Editing an antibody against the DNA-binding domain of FimZ

The target was the LuxR-type helix-turn-helix domain of Salmonella typhimurium Fimbriae Z protein: GGHHDMPLSNREVTVLRYLANGMSNKEIAEQLLLSNKTISAHKANIFSKLGLHSIVELIDYAKSHE

The starting binder was an antibody Fv: VH: QVQLVQSGAEVKKPGSSVKVSCKASGGSLRDFIISWVRQAPGQGLEWMGWILPIVGLANYAQKFQGRVIITADESSNTAYMELNSLKSEDTAVYYCAKILESRHGGRGEDDDGGLDIWGQGTMVTVSS VL: DIVLTQTPLSLPVSLGDQASISCRSSQSLVDDDGDNLLHWYLQKPGQSPKLLIYKASNRFSGVPDRFSGSGSGTDFTLKISRVEAEDLGVYFCSQAIQGFRATFGAGTKLELK

Predicted complex (target, then binder):
Amino acid sequence: GGHHDMPLSNREVTVLRYLANGMSNKEIAEQLLLSNKTISAHKANIFSKLGLHSIVELIDYAKSHE
Amino acid sequence: QVQLVQSGAEVKKPGSSVKVSCKASGGSLRDFIISWVRQAPGQGLEWMGWILPIVGLANYAQKFQGRVIITADESSNTAYMELNSLKSEDTAVYYCAKILESRHGGRGEDDDGGLDIWGQGTMVTVSS
Amino acid sequence: DIVLTQTPLSLPVSLGDQASISCRSSQSLVDDDGDNLLHWYLQKPGQSPKLLIYKASNRFSGVPDRFSGSGSGTDFTLKISRVEAEDLGVYFCSQAIQGFRATFGAGTKLELK
Repeated sequence: GGHHDMPLSNREVTVLRYLANGMSNKEIAEQLLLSNKTISAHKANIFSKLGLHSIVELIDYAKSHE
Repeated sequence: QVQLVQSGAEVKKPGSSVKVSCKASGGSLRDFIISWVRQAPGQGLEWMGWILPIVGLANYAQKFQGRVIITADESSNTAYMELNSLKSEDTAVYYCAKILESRHGGRGEDDDGGLDIWGQGTMVTVSS
Repeated sequence: DIVLTQTPLSLPVSLGDQASISCRSSQSLVDDDGDNLLHWYLQKPGQSPKLLIYKASNRFSGVPDRFSGSGSGTDFTLKISRVEAEDLGVYFCSQAIQGFRATFGAGTKLELK
């Protein structure tokens, strides 16, 4: 939840916001002028820091925190 | 235009809690990162924490860790800041503010960390 | 925490003067993209702060061109080319380079002589 030990970087917070809004890796990469590989790395770091395993789990996480 | 409208002034006793609301209009709260900043009388600005409402993730300044709870209710388009165990030094105006999204090279928006839209402020007075 | 040191803390001026305010950071404010994440705000008496300059040198929408920001790394300057009455108030620099965790300078009060 909101008490995960590892702090997110600015870029990770931004990427998380876009992922939770349903944007694809490609859309986020275009939005931020970054490569698909860089977005994938940010996703992996976000999932690790939040204790999540998939995009489905992230979407469920977002809905449960309404 | 996006606006942030806060709840009214409060007078509290030491040891009690306060919960300040921040309602967004002209935009959806889920699209924002909301920061809370306070200002004691005659003093500067002090960051308290932020929330990413779309996932309910909050991050707090170390000074307030354990005393502050920042939440958001997407259905009412409202963010909240609750400060517990109030002391006289918590007397301040409390602001909510949105993190700026700006265009990069004419494309979509990236978060820059500046605070572009501020609520009007909520005076909280803690007195015995 | 990143400490921002503003100088001067009080700046008496006459209308029409040029004003210059400094903000020095204890750590570099250059992000991975090469942007300088230093922002300037004006707080007029009785009002909420207003964003003036973001990322060191970008004027926010509606901000007159007499305001300009410059600097990089750890040293930043806000200049007002000709001070008008509406410019009076307290100026704050701010950064949030580490996970949007913000700090603010102590403020510079721009006031009439």

The site was mostly helical, combining a nonpolar patch (V13, L16, A20, L50, Y61, A62), polar side chains (N10, R11, T14, R17, Y18, N21) and the end of a helix at Q31 and L32. Binder residues are labelled heavy or light and numbered sequentially along each chain; unlabelled residues belong to the target. All structures and binding outcomes here were predicted, not measured. Each trial edited the incumbent, the best design so far, and was compared with it.

Trial 1 made the CDR-H3 edit heavy E101N, and predicted affinity increased. The glutamate had formed a salt bridge with R17, whereas the asparagine hydrogen-bonded to Y18, and heavy E109 gained a backbone-to-backbone bond with Q31. Since heavy D111 also paired with R17, a neutral amide may have served this acidic loop better than another charge. The edit was kept.

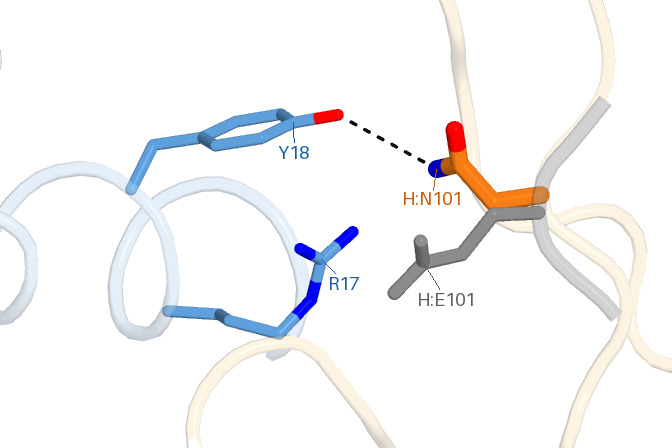
Heavy E101N beside target R17 and Y18, with the old side chain gray, the new one orange and target residues blue. Dashes in these pictures mark polar contacts in a single prediction; only those that persist from model to model count as bonds in the text.

Trial 2 combined heavy L57R with light I97L and came out far behind in the prediction. Heavy L57 had lightly touched L8, L16 and Y61; the arginine only grazed L50, and heavy V55 lost its packing on A62. Light L97 gained a backbone hydrogen bond to N10. A charge beside the nonpolar patch was the likelier culprit, though it was not tested alone.

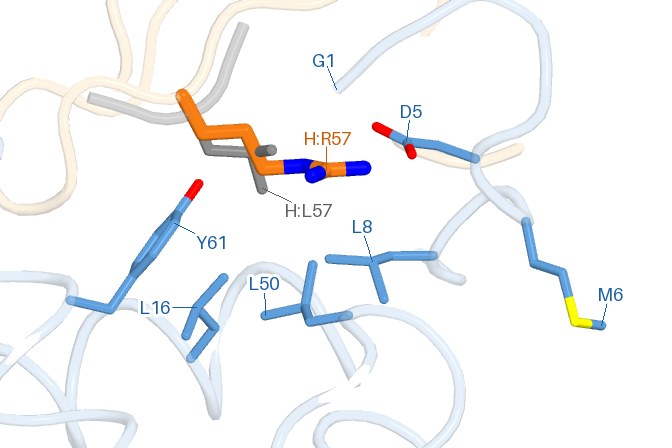
Heavy L57R with target L8, L16, L50 and Y61.

Trial 3 introduced light D33Q and light I97V, which together were expected to enhance affinity. The glutamine gave up a salt bridge and merely brushed R11, light V97 stayed as marginal to N10 as the isoleucine had been, and heavy V55 gained packing on L16. These contacts did not clearly explain the improvement. Both edits entered the incumbent.

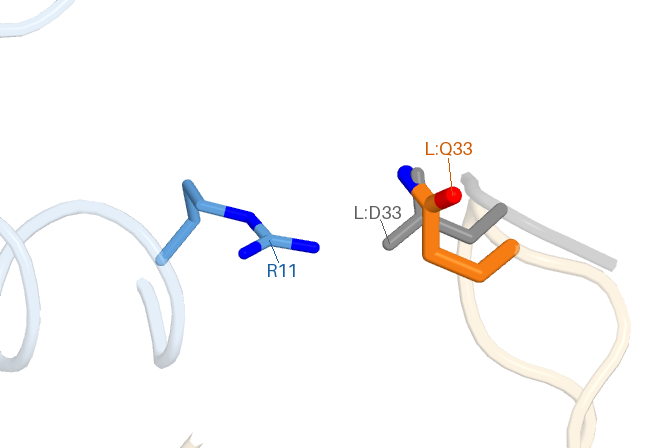
Light D33Q near target R11.

Trial 4, heavy R107P with light F100L, was inferior by the score. Proline removed a positive charge near R11 and made only slight contact with L33. Light L100 preserved the backbone bond to N10 and the packing on N10 and V13, while heavy D111 added a backbone bond to T14. Proline may have constrained CDR-H3, or leucine may have filled the ring's space less well.

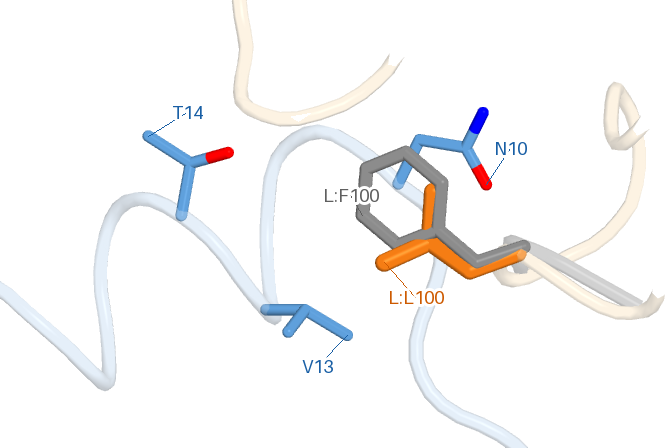
Light F100L against target N10, V13 and T14.

Trial 5 paired heavy G56D with heavy E109L, and predicted affinity was essentially unchanged. The aspartate rested against H65, which glycine had hardly reached. Heavy L109 packed on Q31 and made backbone bonds to Y18 and Q31, where the glutamate had shown only light contact in this comparison. Closer contact brought no net benefit, and the incumbent stood.

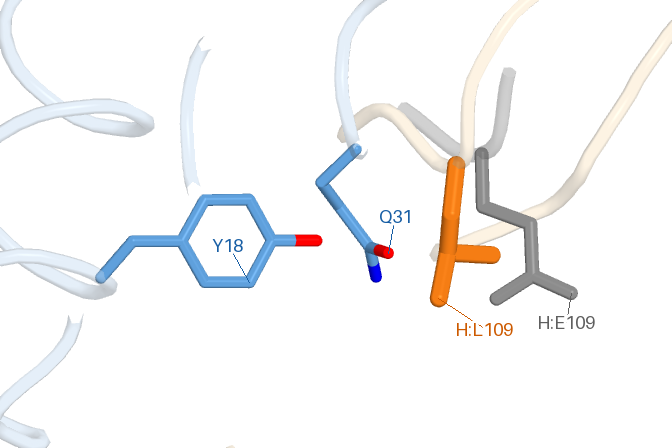
Heavy E109L beside target Y18 and Q31.

Trial 6 made heavy I54V and heavy D110Y, and the pair was predicted to stabilize the complex. Isoleucine had lain against R17, A20 and N21; valine packed on A20 alone. Tyrosine replaced the salt bridge to R11 with packing on it, retained contact with L32 and hydrogen-bonded to that residue's backbone. Heavy R30 gained a backbone bond to N21, and light D31 a salt bridge to R11. The light chain may thus have supplied the charge pairing while the ring covered more surface. Both edits were carried forward, their separate contributions unknown.

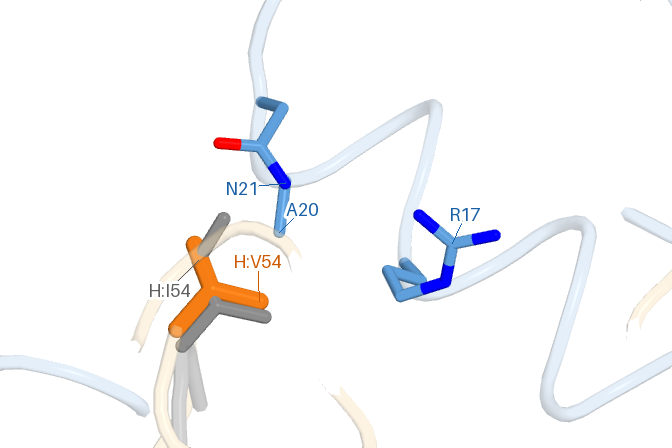
Heavy I54V with target R17, A20 and N21.

In trial 7, heavy V54W and heavy Y110L sharply decreased predicted affinity. Tryptophan reached A62 as well as A20 and bonded to the A20 backbone, but the backbone bonds from heavy R30 to N21 and heavy E109 to Y18 disappeared. Heavy L110 kept R11 but lost both tyrosine interactions with L32. Crowding by the indole, loss of the phenol, or both could have been responsible.

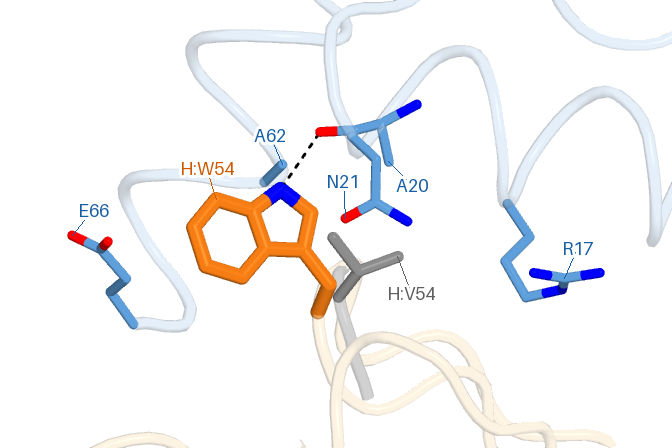
Heavy V54W among target R17, A20, N21, A62 and E66.

Trial 8, heavy R107L with light D32A, was far inferior by the score. Like the arginine, the leucine scarcely touched L33. Alanine removed the light D32 salt bridge to R11, and light D31 lost its bridge too. Light Q33 gained a hydrogen bond to R11 and heavy V54 packed on R17, but these apparently could not replace the charge pairing.

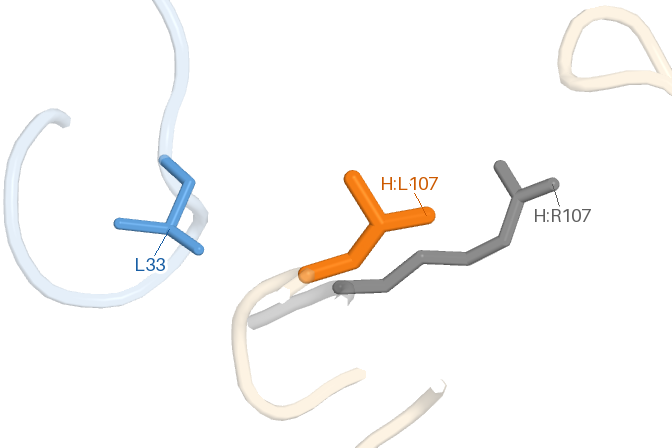
Heavy R107L near target L33.

Trial 9 brought in heavy D31R and heavy G108L and came out behind in the prediction. The backbone bond from heavy position 31 to R17 survived, although now beside a like charge. Leucine packed on Y18, M23 and Q31 and made a backbone bond to Q31, where glycine had only skimmed the surface. Heavy Y110 gained packing on T14 and L34 but lost its bond to L32, and heavy E109 lost its backbone pairing with Q31. The added bulk may have displaced the loop.

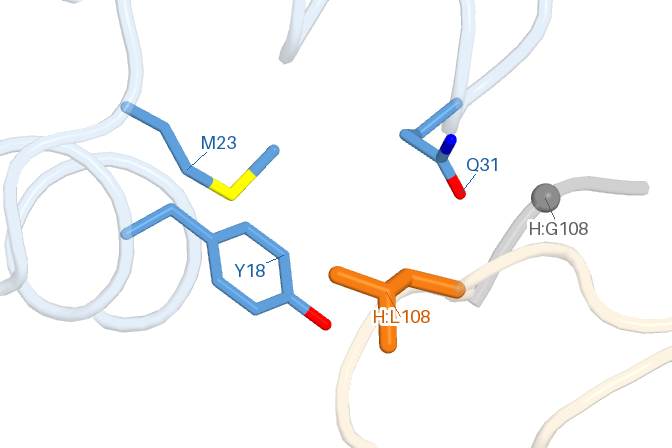
Heavy G108L with target Y18, M23 and Q31, the old binder superimposed on the new pose.

Trial 10 tested heavy L52Q, which was predicted to destabilize the complex severely. Leucine had packed on L16 and R17. The antibody now adopted a different pose, with glutamine against P7 and L8 and bonded to the L8 backbone. This single edit suggested that the original arrangement depended on a nonpolar side chain here.

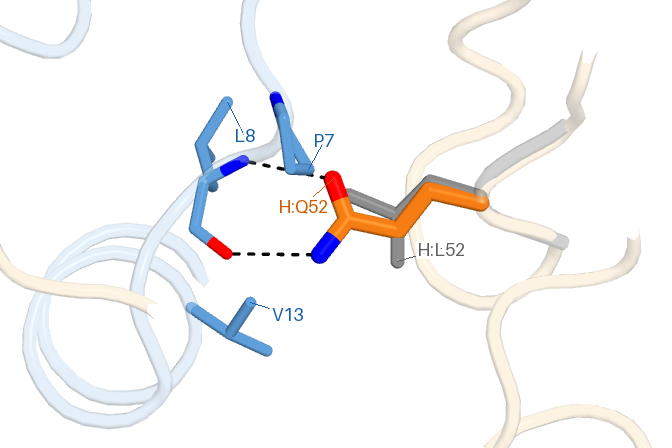
Heavy L52Q with target P7, L8 and V13, the old binder superimposed on the new pose.

Trial 11 made light F100A and was expected to reduce affinity greatly. The backbone bond to N10 remained, but packing on N10 and V13 vanished. The side chain evidently mattered in its own right, a methyl group being too small to cover that surface.

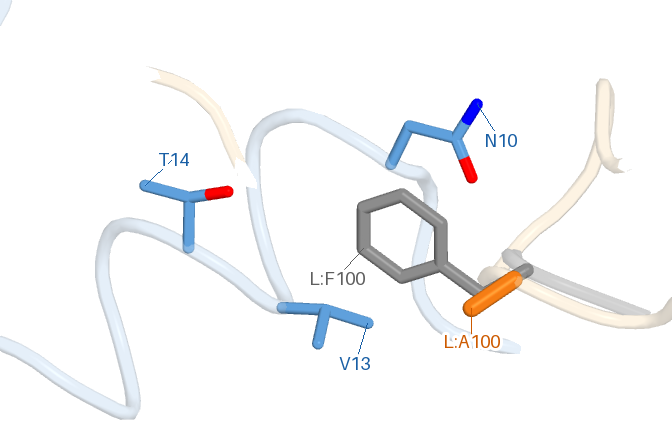
Light F100A beside target N10, V13 and T14.

Trial 12 joined heavy G108S to light G99R and fell far behind in the prediction. Heavy G108 had brushed Q31, L32 and L33, and light G99 had made a backbone bond to N10. The variant could not be placed reliably on the target, so its contacts offered no explanation. Either glycine might have allowed a loop shape that larger residues disfavor.

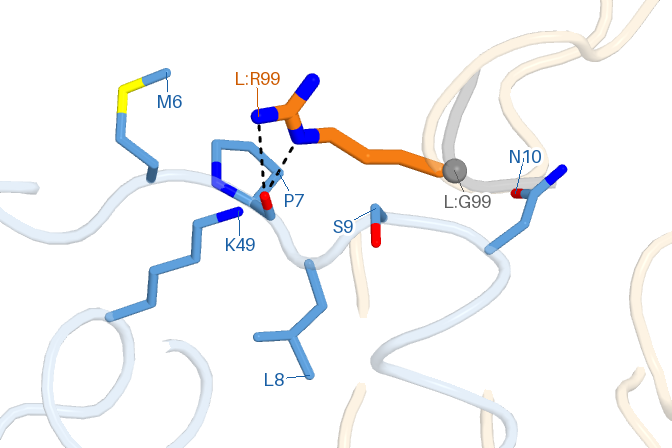
Light G99R near target residues M6 through N10 and K49.

With light G99E and light F100L in trial 13, predicted affinity decreased. Both positions kept their backbone bonds to N10, glutamate added packing on P7, and leucine still met N10 and V13. Heavy D111 gained a backbone bond to T14, while heavy L57 left L50. Light F100L had now appeared in two losing pairs, hinting that the ring was preferable without proving it.

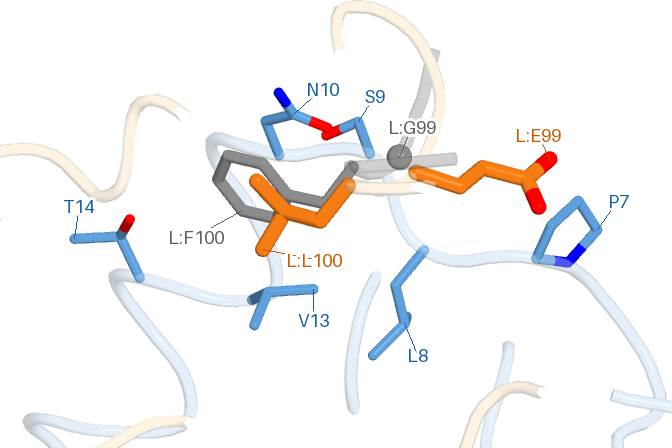
Light F100L and light G99E with target P7 through N10, V13 and T14.

Trial 14, heavy D111G with light D32N, was expected to reduce affinity. Glycine gave up the hydrogen bond and packing with T14 and the salt bridge with R17. Light N32 no longer held R11, and light D31 also let go. Heavy L57 lost L50, and heavy Y110 its bond to L32. New contacts from heavy N101 to R17 and light Q33 to R11 seemed poor substitutes for charge pairs.

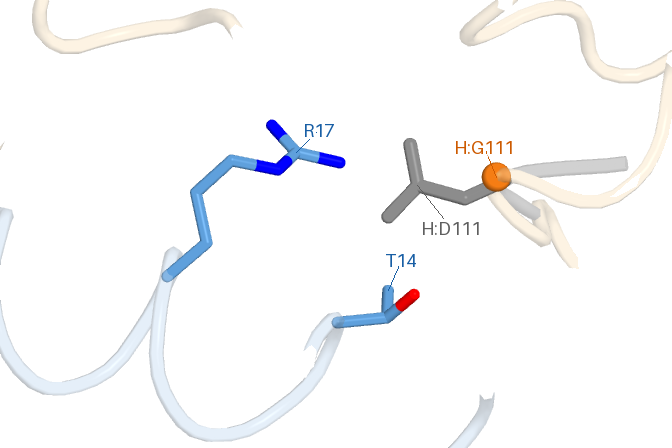
Heavy D111G beside target T14 and R17.

Trial 15 combined heavy W50V and heavy N101D and was predicted to destabilize the complex markedly. Tryptophan had packed on V13 and asparagine had bonded to Y18; neither replacement kept a steady contact. The pose shifted, breaking the bonds from heavy E109 to Y18 and Q31 and from heavy Y110 to L32. Lost bulk and restored negative charge were both plausible causes, the latter consistent with trial 1.

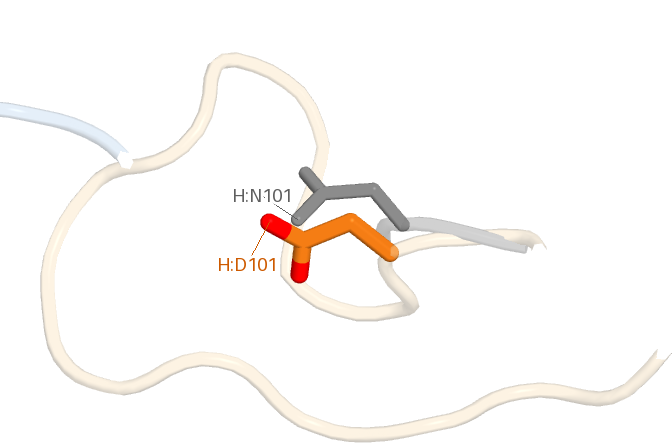
Heavy N101D, with the old binder superimposed on the new pose and no target residue near enough to draw.

In trial 16, heavy V54D and light G99L lowered predicted affinity steeply. Aspartate traded packing on A20 for a salt bridge to R17 and a bond to N21. Leucine kept the backbone bond to N10 and added packing and backbone pairing with L8. Despite further gains nearby, heavy R30 lost its bonds to N21 and heavy D31 its bond to R17. The new interactions may have come at the expense of CDR-H1 positioning.

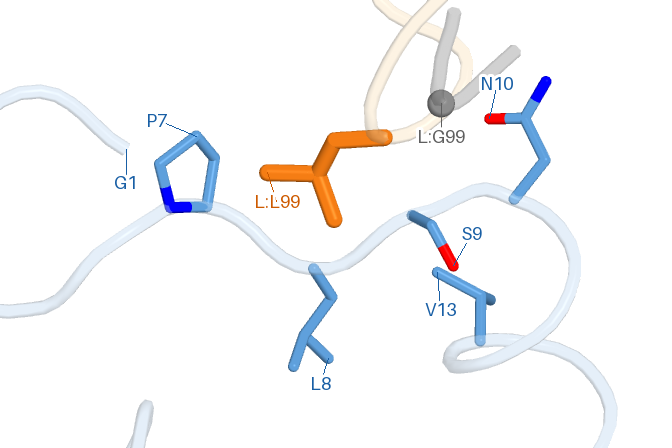
Light G99L with target P7 through N10 and V13.

Trial 17 made heavy R103Y and heavy D111N and was inferior by the score. Neither residue at heavy position 103 contacted the target steadily. Asparagine hydrogen-bonded to T14 and R17 but could not form the salt bridge, and light D31 and light D32 both lost R11. As in trial 14, weakened charge pairing was a likely cause.

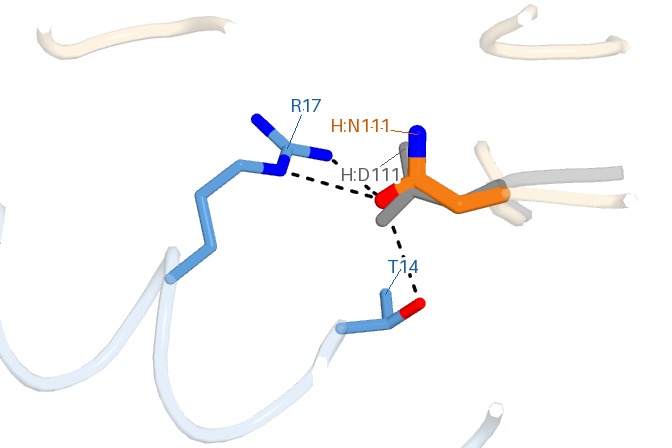
Heavy D111N beside target T14 and R17.

The best design was therefore that of trial 6, carrying heavy I54V, heavy E101N, heavy D110Y, light D33Q and light I97V. It came out far ahead of the start in the prediction, with a confidently modelled interface.

Its sequence was: VH: QVQLVQSGAEVKKPGSSVKVSCKASGGSLRDFIISWVRQAPGQGLEWMGWILPVVGLANYAQKFQGRVIITADESSNTAYMELNSLKSEDTAVYYCAKILNSRHGGRGEYDDGGLDIWGQGTMVTVSS VL: DIVLTQTPLSLPVSLGDQASISCRSSQSLVDDQGDNLLHWYLQKPGQSPKLLIYKASNRFSGVPDRFSGSGSGTDFTLKISRVEAEDLGVYFCSQAVQGFRATFGAGTKLELK

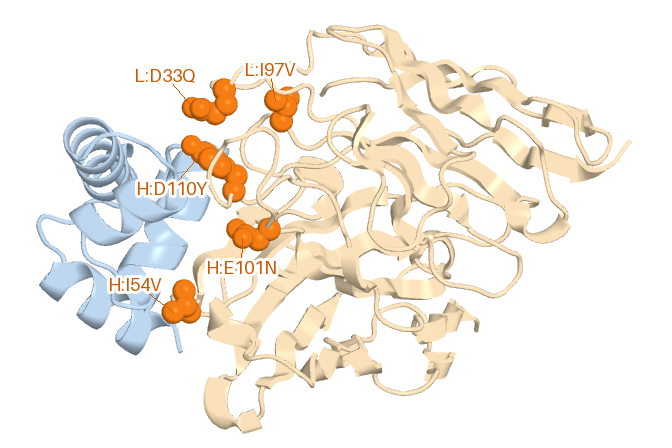
The final complex, with the target pale blue, the binder pale orange and side chains changed from the start as orange spheres.

The predictions favored nonpolar cover for V13, L16 and A20. Single edits supported leucine at heavy 52 and a large side chain at light 100, where phenylalanine did best, as well as neutral asparagine at heavy 101, facing Y18. Paired edits pointed less firmly to tryptophan at heavy 50, a small hydrophobe at heavy 54, leucine at heavy 57 and tyrosine at heavy 110, against R11 and L32. They also favored selectively placed acids, with heavy D111 for R17 and light D31 and light D32 for R11.

The predictions argued against polar or charged groups on the nonpolar patch, and against replacing light G99 or heavy G108, although those glycines were never edited alone. Extra contacts were generally unhelpful when they cost the existing hydrogen bonds to Y18, N21, Q31 or L32.